Interviewer: The target is the lasso peptide biosynthesis PqqD family chaperone from Litorilinea aerophila: MHLTDSTDSLSLASWVVATKDQIAAQFGDEVVVLGFQTGSYYGLGGVGVTIWNLLQEPRTVAEIRDRLCAEYDVAPEQCEQDLLSFLRQLAQKDLIQVLAQPPL

The starting nanobody, numbered sequentially along its chain, is: QVQLVESGGGLVQAGGSLKVSCAASGRTLSGYTMAWFRQAPGKEREFVSGIRYSGRTDYADSVKGRFTISRDNTKNTVSLQMDSLKPEDTAVYYCAAPTPGITFSPEAEDYAYWGQGTQVTVSS

Designer: Every structure and outcome here is computed, and none has been confirmed by experiment.

Interviewer: What would you expect from G101F/I102D?

Designer: Weaker binding, likely. In the binder's CDR3, G101 makes a backbone hydrogen bond with target G45, and I102 rests against target F86. The candidate has no reliable placement. Putting a charge beside that aromatic ring may be costly, though either mutation could be responsible.

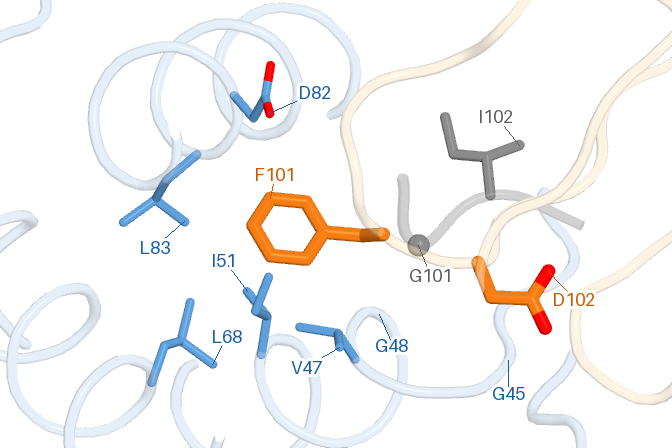
G101F/I102D near target G45, V47 and D82, with old side chains gray, new ones orange and target residues blue. In every panel, a dashed line is a polar contact in that particular model; the description keeps to bonds found in a majority of the models.

Interviewer: If T103L/E107W were the only difference from the baseline, would binding stay the same?

Designer: No, it is predicted to fall sharply. Binder T103 hydrogen-bonds to target E30 and the backbone of G43, while binder E107 hydrogen-bonds to target Y42 and forms a salt bridge with K93. The replacements lack the hydroxyl and the charge, and no dependable binding geometry emerges.

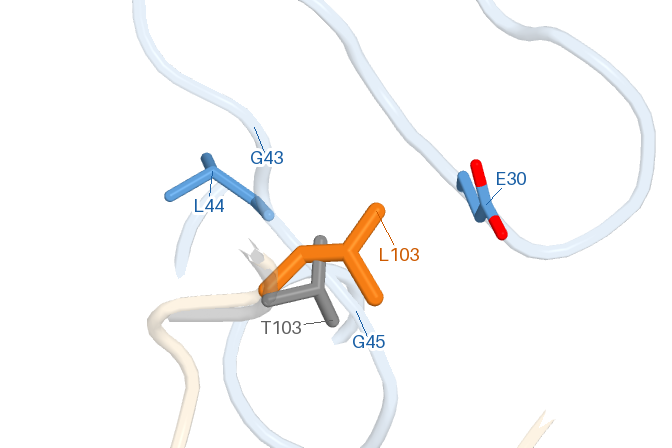
T103L with target E30, G43, L44 and G45.

Interviewer: Before I order T99S/T103L, does it hurt binding?

Designer: Yes, predicted binding suffers badly. Binder T99 lies against target S85, F86 and Q89, and serine offers less surface there. The placement is again uncertain. Both candidates with T103L fare poorly, which casts suspicion on leucine without isolating it.

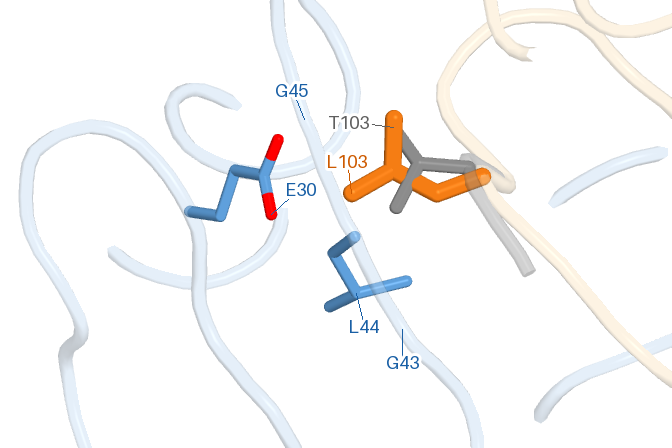
T103L beside target E30 and G43 through G45.

Interviewer: How does T33A affect affinity?

Designer: Predicted affinity increases, and T33A enters the baseline. Neither threonine nor alanine at this CDR1 position touches the target consistently, so contacts don't explain the gain.

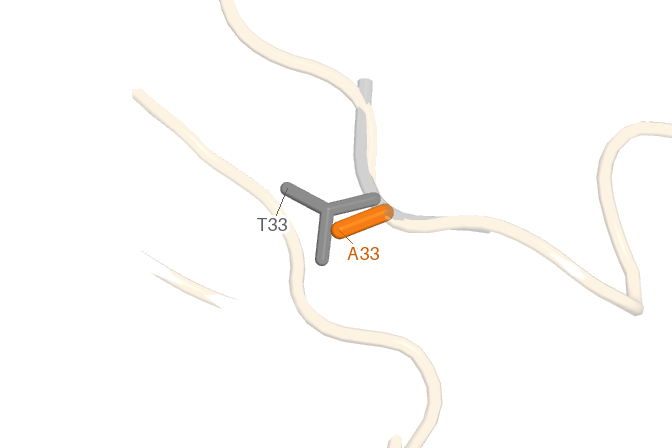
T33A, with no target residue near enough to draw.

Interviewer: A colleague thinks P106F/D110Y binds more poorly than the baseline. Is that true?

Designer: Yes, far more poorly in the prediction. In CDR3, P106 leans on target Y42 and D110 pairs with target K93. The candidate gives up a loop-stiffening proline and a charge, and cannot be placed reliably. Either loss, or the added bulk, might matter.

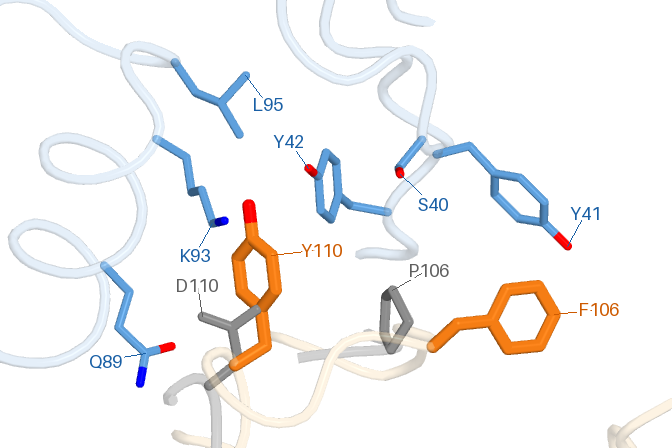
P106F/D110Y near target Y41, Y42 and K93.

Interviewer: What do you expect from F104W/S105D/P106K?

Designer: Probably weaker binding. Binder F104 sits against target Y41 and bonds to G43 through its backbone, S105 grazes target Y42, and P106 rests on it. None of the replacements keeps a stable contact. The binder shifts, gaining contacts with target G45 and S85 but losing hydrogen bonds to E30 and Y42. No single mutation can be blamed.

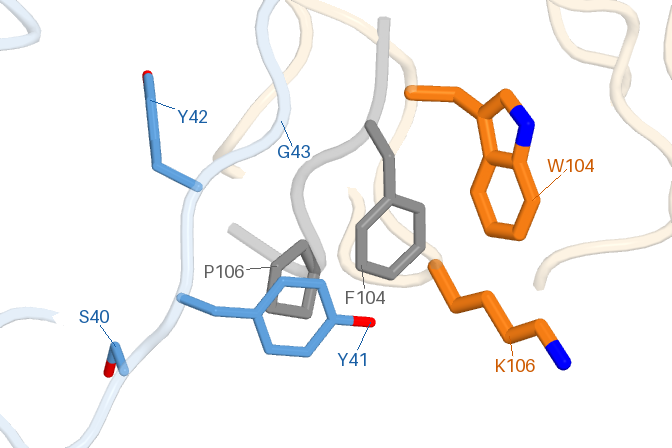
F104W/P106K beside target Y41, Y42 and G43.

Interviewer: With only T103S, would binding stay the same?

Designer: Yes, about the same by prediction, so the baseline keeps threonine. Serine retains the hydrogen bond to target E30 and the backbone pairing with G43, and it nestles against G43 and L44. Threonine's methyl group seems dispensable.

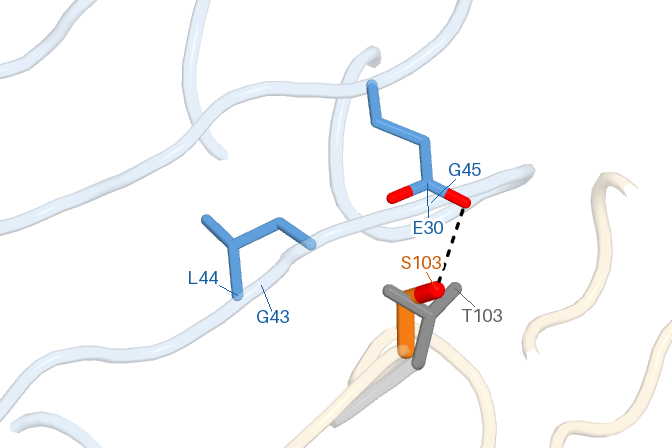
T103S with target E30, G43 and L44.

Interviewer: Would Y32M hurt binding?

Designer: No, it is computed to be essentially neutral and isn't kept. Neither residue at this CDR1 position holds a contact. Binder T103 trades its hydrogen bond to target E30, and one to G43, for packing against G43 and L44, suggesting some flexibility in how it sits.

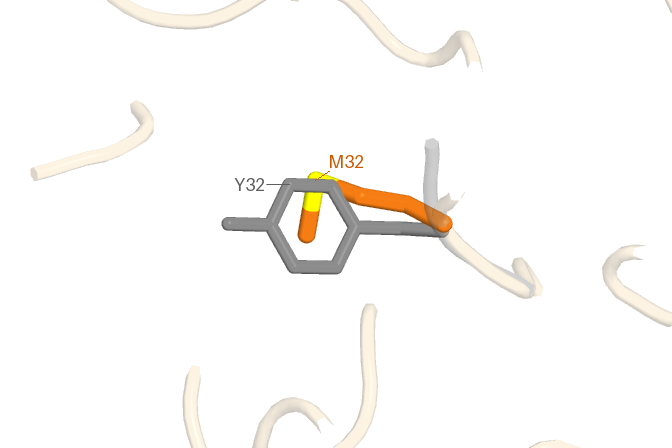
Y32M, with no target residue within drawing range.

Interviewer: How would you assess S54E/I102V?

Designer: Predicted affinity drops steeply, with no trustworthy placement. S54, in the binder's CDR2, hydrogen-bonds to target E30, so glutamate could bring like charges together. Valine also shortens the side chain that meets target F86 and Q89. Either could contribute.

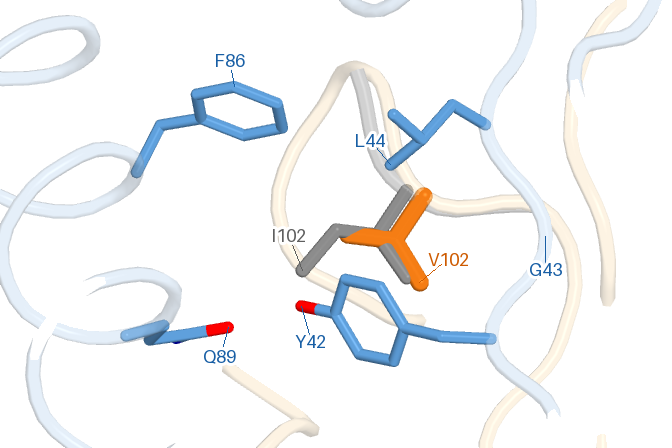
I102V near target Y42, F86 and Q89.

Interviewer: My colleague suspects T99I/T103S binds more poorly. Do you agree?

Designer: No, it is predicted to bind more strongly and becomes the baseline, keeping T33A. Binder I99 gives up threonine's hydrogen bond to target Q89 but lies against S85, F86 and Q89. Binder S103 keeps the bonds to target E30 and G43. CDR2 gains contacts with target E30, Y41 and G46, while binder P106 and E107 let go of target Y42. Since T103S alone is neutral, greater nonpolar coverage of the target's helix by isoleucine is a plausible cause, though the mutations may cooperate.

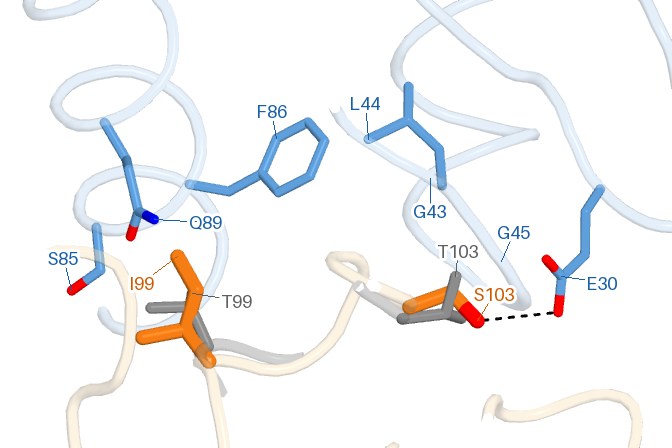
T99I/T103S with target E30, G43, S85, F86 and Q89.

Interviewer: What should I expect from I99Q/S103L/F104Y?

Designer: Much weaker binding, most likely. Binder Q99 hydrogen-bonds to target S85 but loses isoleucine's packing along the helix. Binder L103 keeps the backbone bond to target G43, yet only presses against E30 without bonding to it. Binder Y104 adds contact with target Y42, while CDR2 loses several contacts. The losses apparently outweigh the gains.

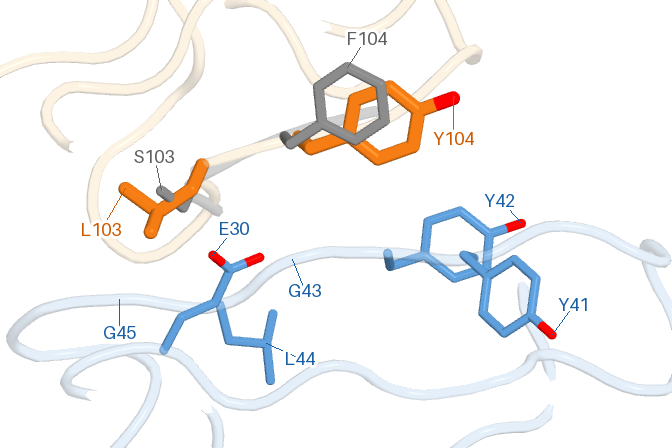
S103L/F104Y with target E30, Y41, Y42 and G43.

Interviewer: Would binding be unchanged by Y53V/I102L/F104V?

Designer: No, it is predicted to increase, and all three mutations join the baseline. Binder V53 still meets target G46, and L102 touches target Y42 and F86 as isoleucine does. Binder V104 loses phenylalanine's contacts with target Y41 and G43, and CDR2 loses hydrogen bonds to Y41 and E30. The contacts don't account for the gain, but those lost are evidently not essential.

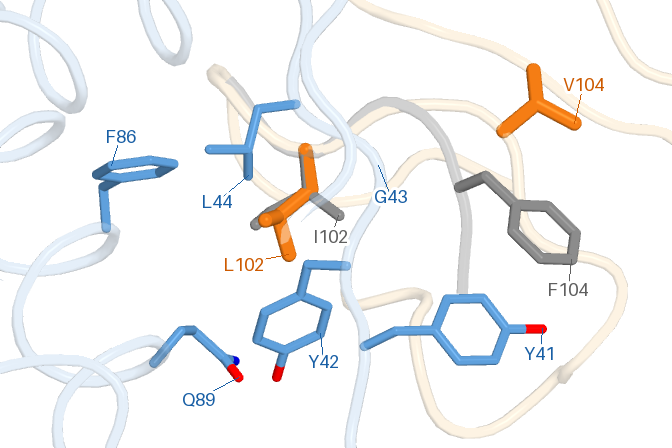
I102L/F104V near target Y41, Y42, G43 and F86.

Interviewer: Is there any harm in ordering D58S?

Designer: No, it looks neutral in the prediction, and the baseline stays. Binder position 58, in CDR2, has no lasting target contact either way. Nearby binder R56 gains a salt bridge with target E30, without evident benefit.

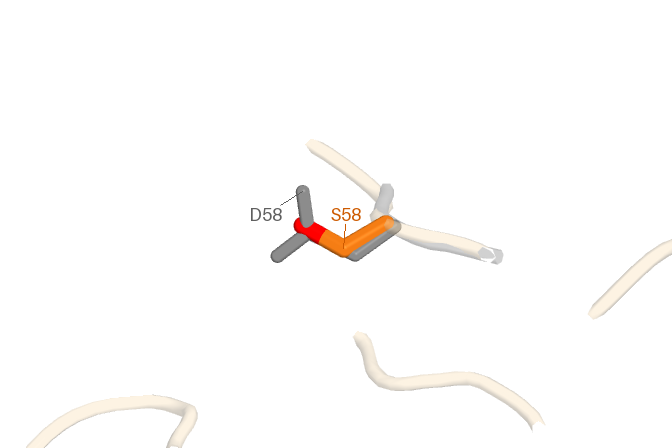
D58S, with no target residue close enough to show.

Interviewer: What does G101F alone do to affinity?

Designer: Predicted affinity decreases. Binder F101 keeps the backbone bond to target G45 and adds contacts with V47, G48, I51, D82 and F86. More contact is not necessarily a better fit: the ring may crowd the site, or the loop may need glycine's backbone freedom.

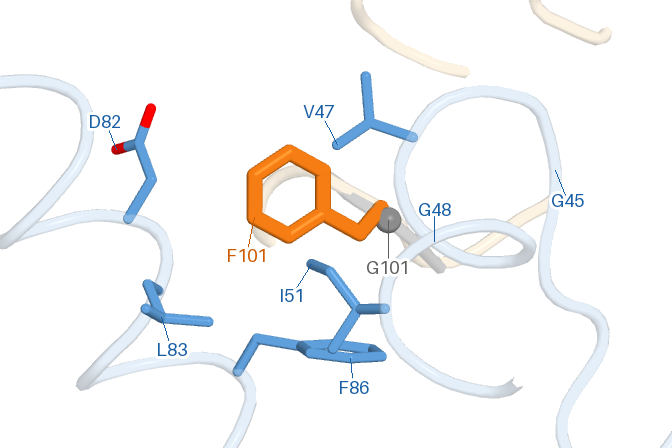
G101F among target G45, V47, G48, I51, D82 and F86.

Interviewer: My colleague says A33T/L102I/S103T binds more poorly than the baseline. Is that so?

Designer: Yes, the predicted loss is large. These mutations restore starting residues, yet binder 102 still meets target Y42 and F86, binder 103 still bonds to target E30 and G43, and binder 33 makes no stable contact. The contacts offer no explanation, although undoing the earlier gain from T33A may contribute.

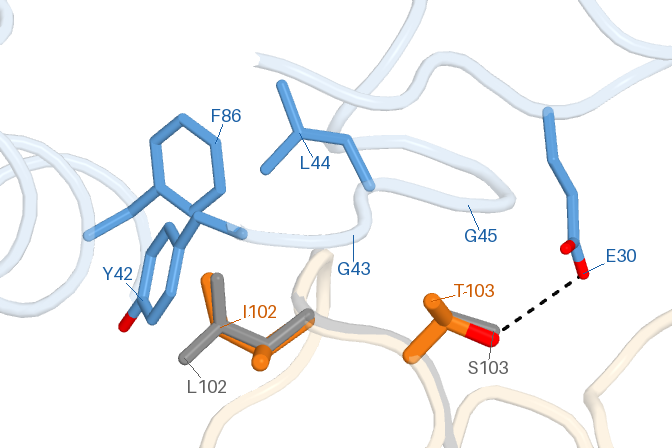
L102I/S103T with target E30, Y42, G43 and F86.

Interviewer: What would you anticipate for V53Y/I99L/S103P?

Designer: Expect far weaker binding, with no reliable placement. The mutations alter the binder's contacts with target G46, the helix around F86 and the strand at G43. Proline has neither a hydroxyl nor a backbone NH to donate, making it a suspect, but this candidate cannot separate the causes.

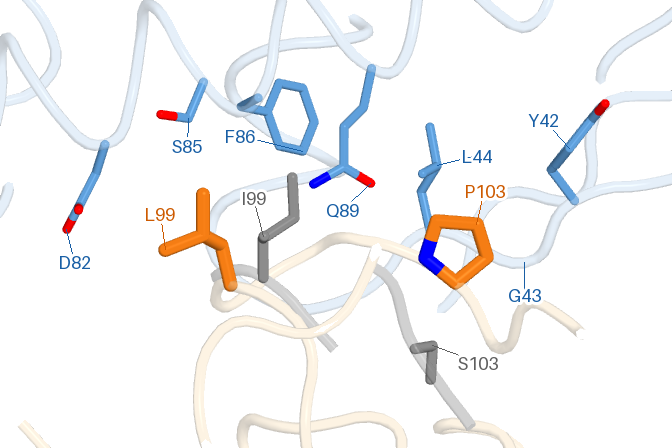
I99L/S103P near target G43, S85, F86 and Q89.

Interviewer: If S103P were the only change, would binding hold?

Designer: No, it is predicted to drop sharply. Binder P103 touches target Y42 and G43 but loses both the hydrogen bond to E30 and the backbone pairing with G43. This suggests that packing cannot substitute for pairing with the target's strand.

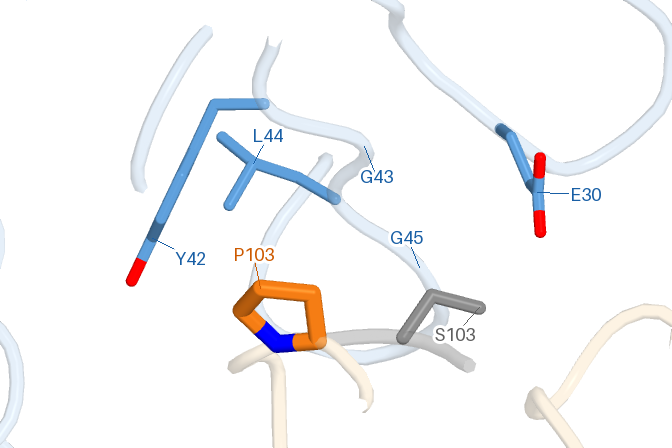
S103P beside target E30, Y42, G43 and L44.

Interviewer: Would V53E/L102F/S103Y hurt binding?

Designer: Yes, severely, according to the prediction. Binder E53 comes near the like charge of target E30. Binder F102 keeps target F86 and reaches L44, Q89 and L90, but leaves Y42. Binder Y103 retains the backbone bond to target G43 while losing the hydrogen bond to E30. Repulsion and crowding may both contribute.

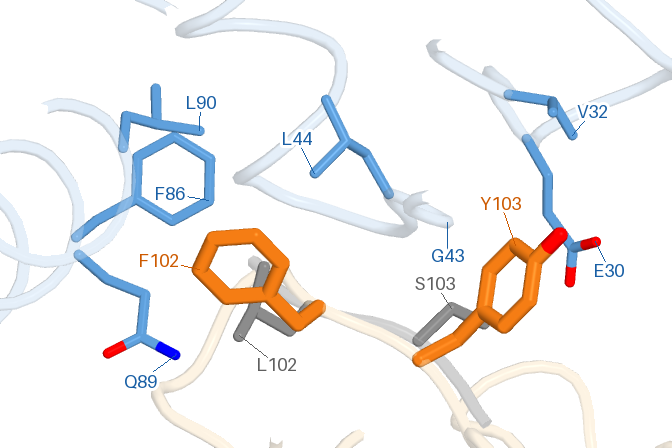
L102F/S103Y with target E30, G43, L44, F86 and L90.

Interviewer: Which design comes out best overall?

Designer: The baseline carrying T33A/Y53V/T99I/I102L/T103S/F104V, which has a confidently modelled interface and is predicted to bind far better than the start: QVQLVESGGGLVQAGGSLKVSCAASGRTLSGYAMAWFRQAPGKEREFVSGIRVSGRTDYADSVKGRFTISRDNTKNTVSLQMDSLKPEDTAVYYCAAPIPGLSVSPEAEDYAYWGQGTQVTVSS

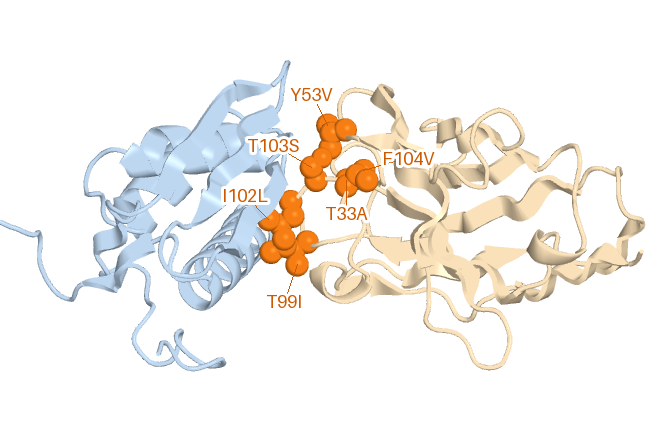
The whole final complex, with the target pale blue, the binder pale orange and side chains that differ from the start as orange spheres.

Interviewer: What does this target want from a binder?

Designer: The predictions favor a CDR3 that pairs its backbone with target G43 and G45 and lays aliphatic side chains against F86. On the binder, that means isoleucine at 99 along target S85, F86 and Q89, glycine at 101, leucine at 102 between target Y42 and F86, and serine at 103, which is small, pairs with target G43 and reaches E30.

Around that core, binder R52 forms a salt bridge with target E30, binder R27 forms one with target D82, and binder V53 rests on target G46, though none is tested alone. Alanine is favored at binder 33 despite making no steady contact, and binder 104 needs no aromatic ring.

The clearest things to avoid are phenylalanine at binder 101 and proline at 103. The predictions also disfavor bulky residues at 103, a charge at 102 and acidic residues near target E30, although that evidence comes only from combined mutations.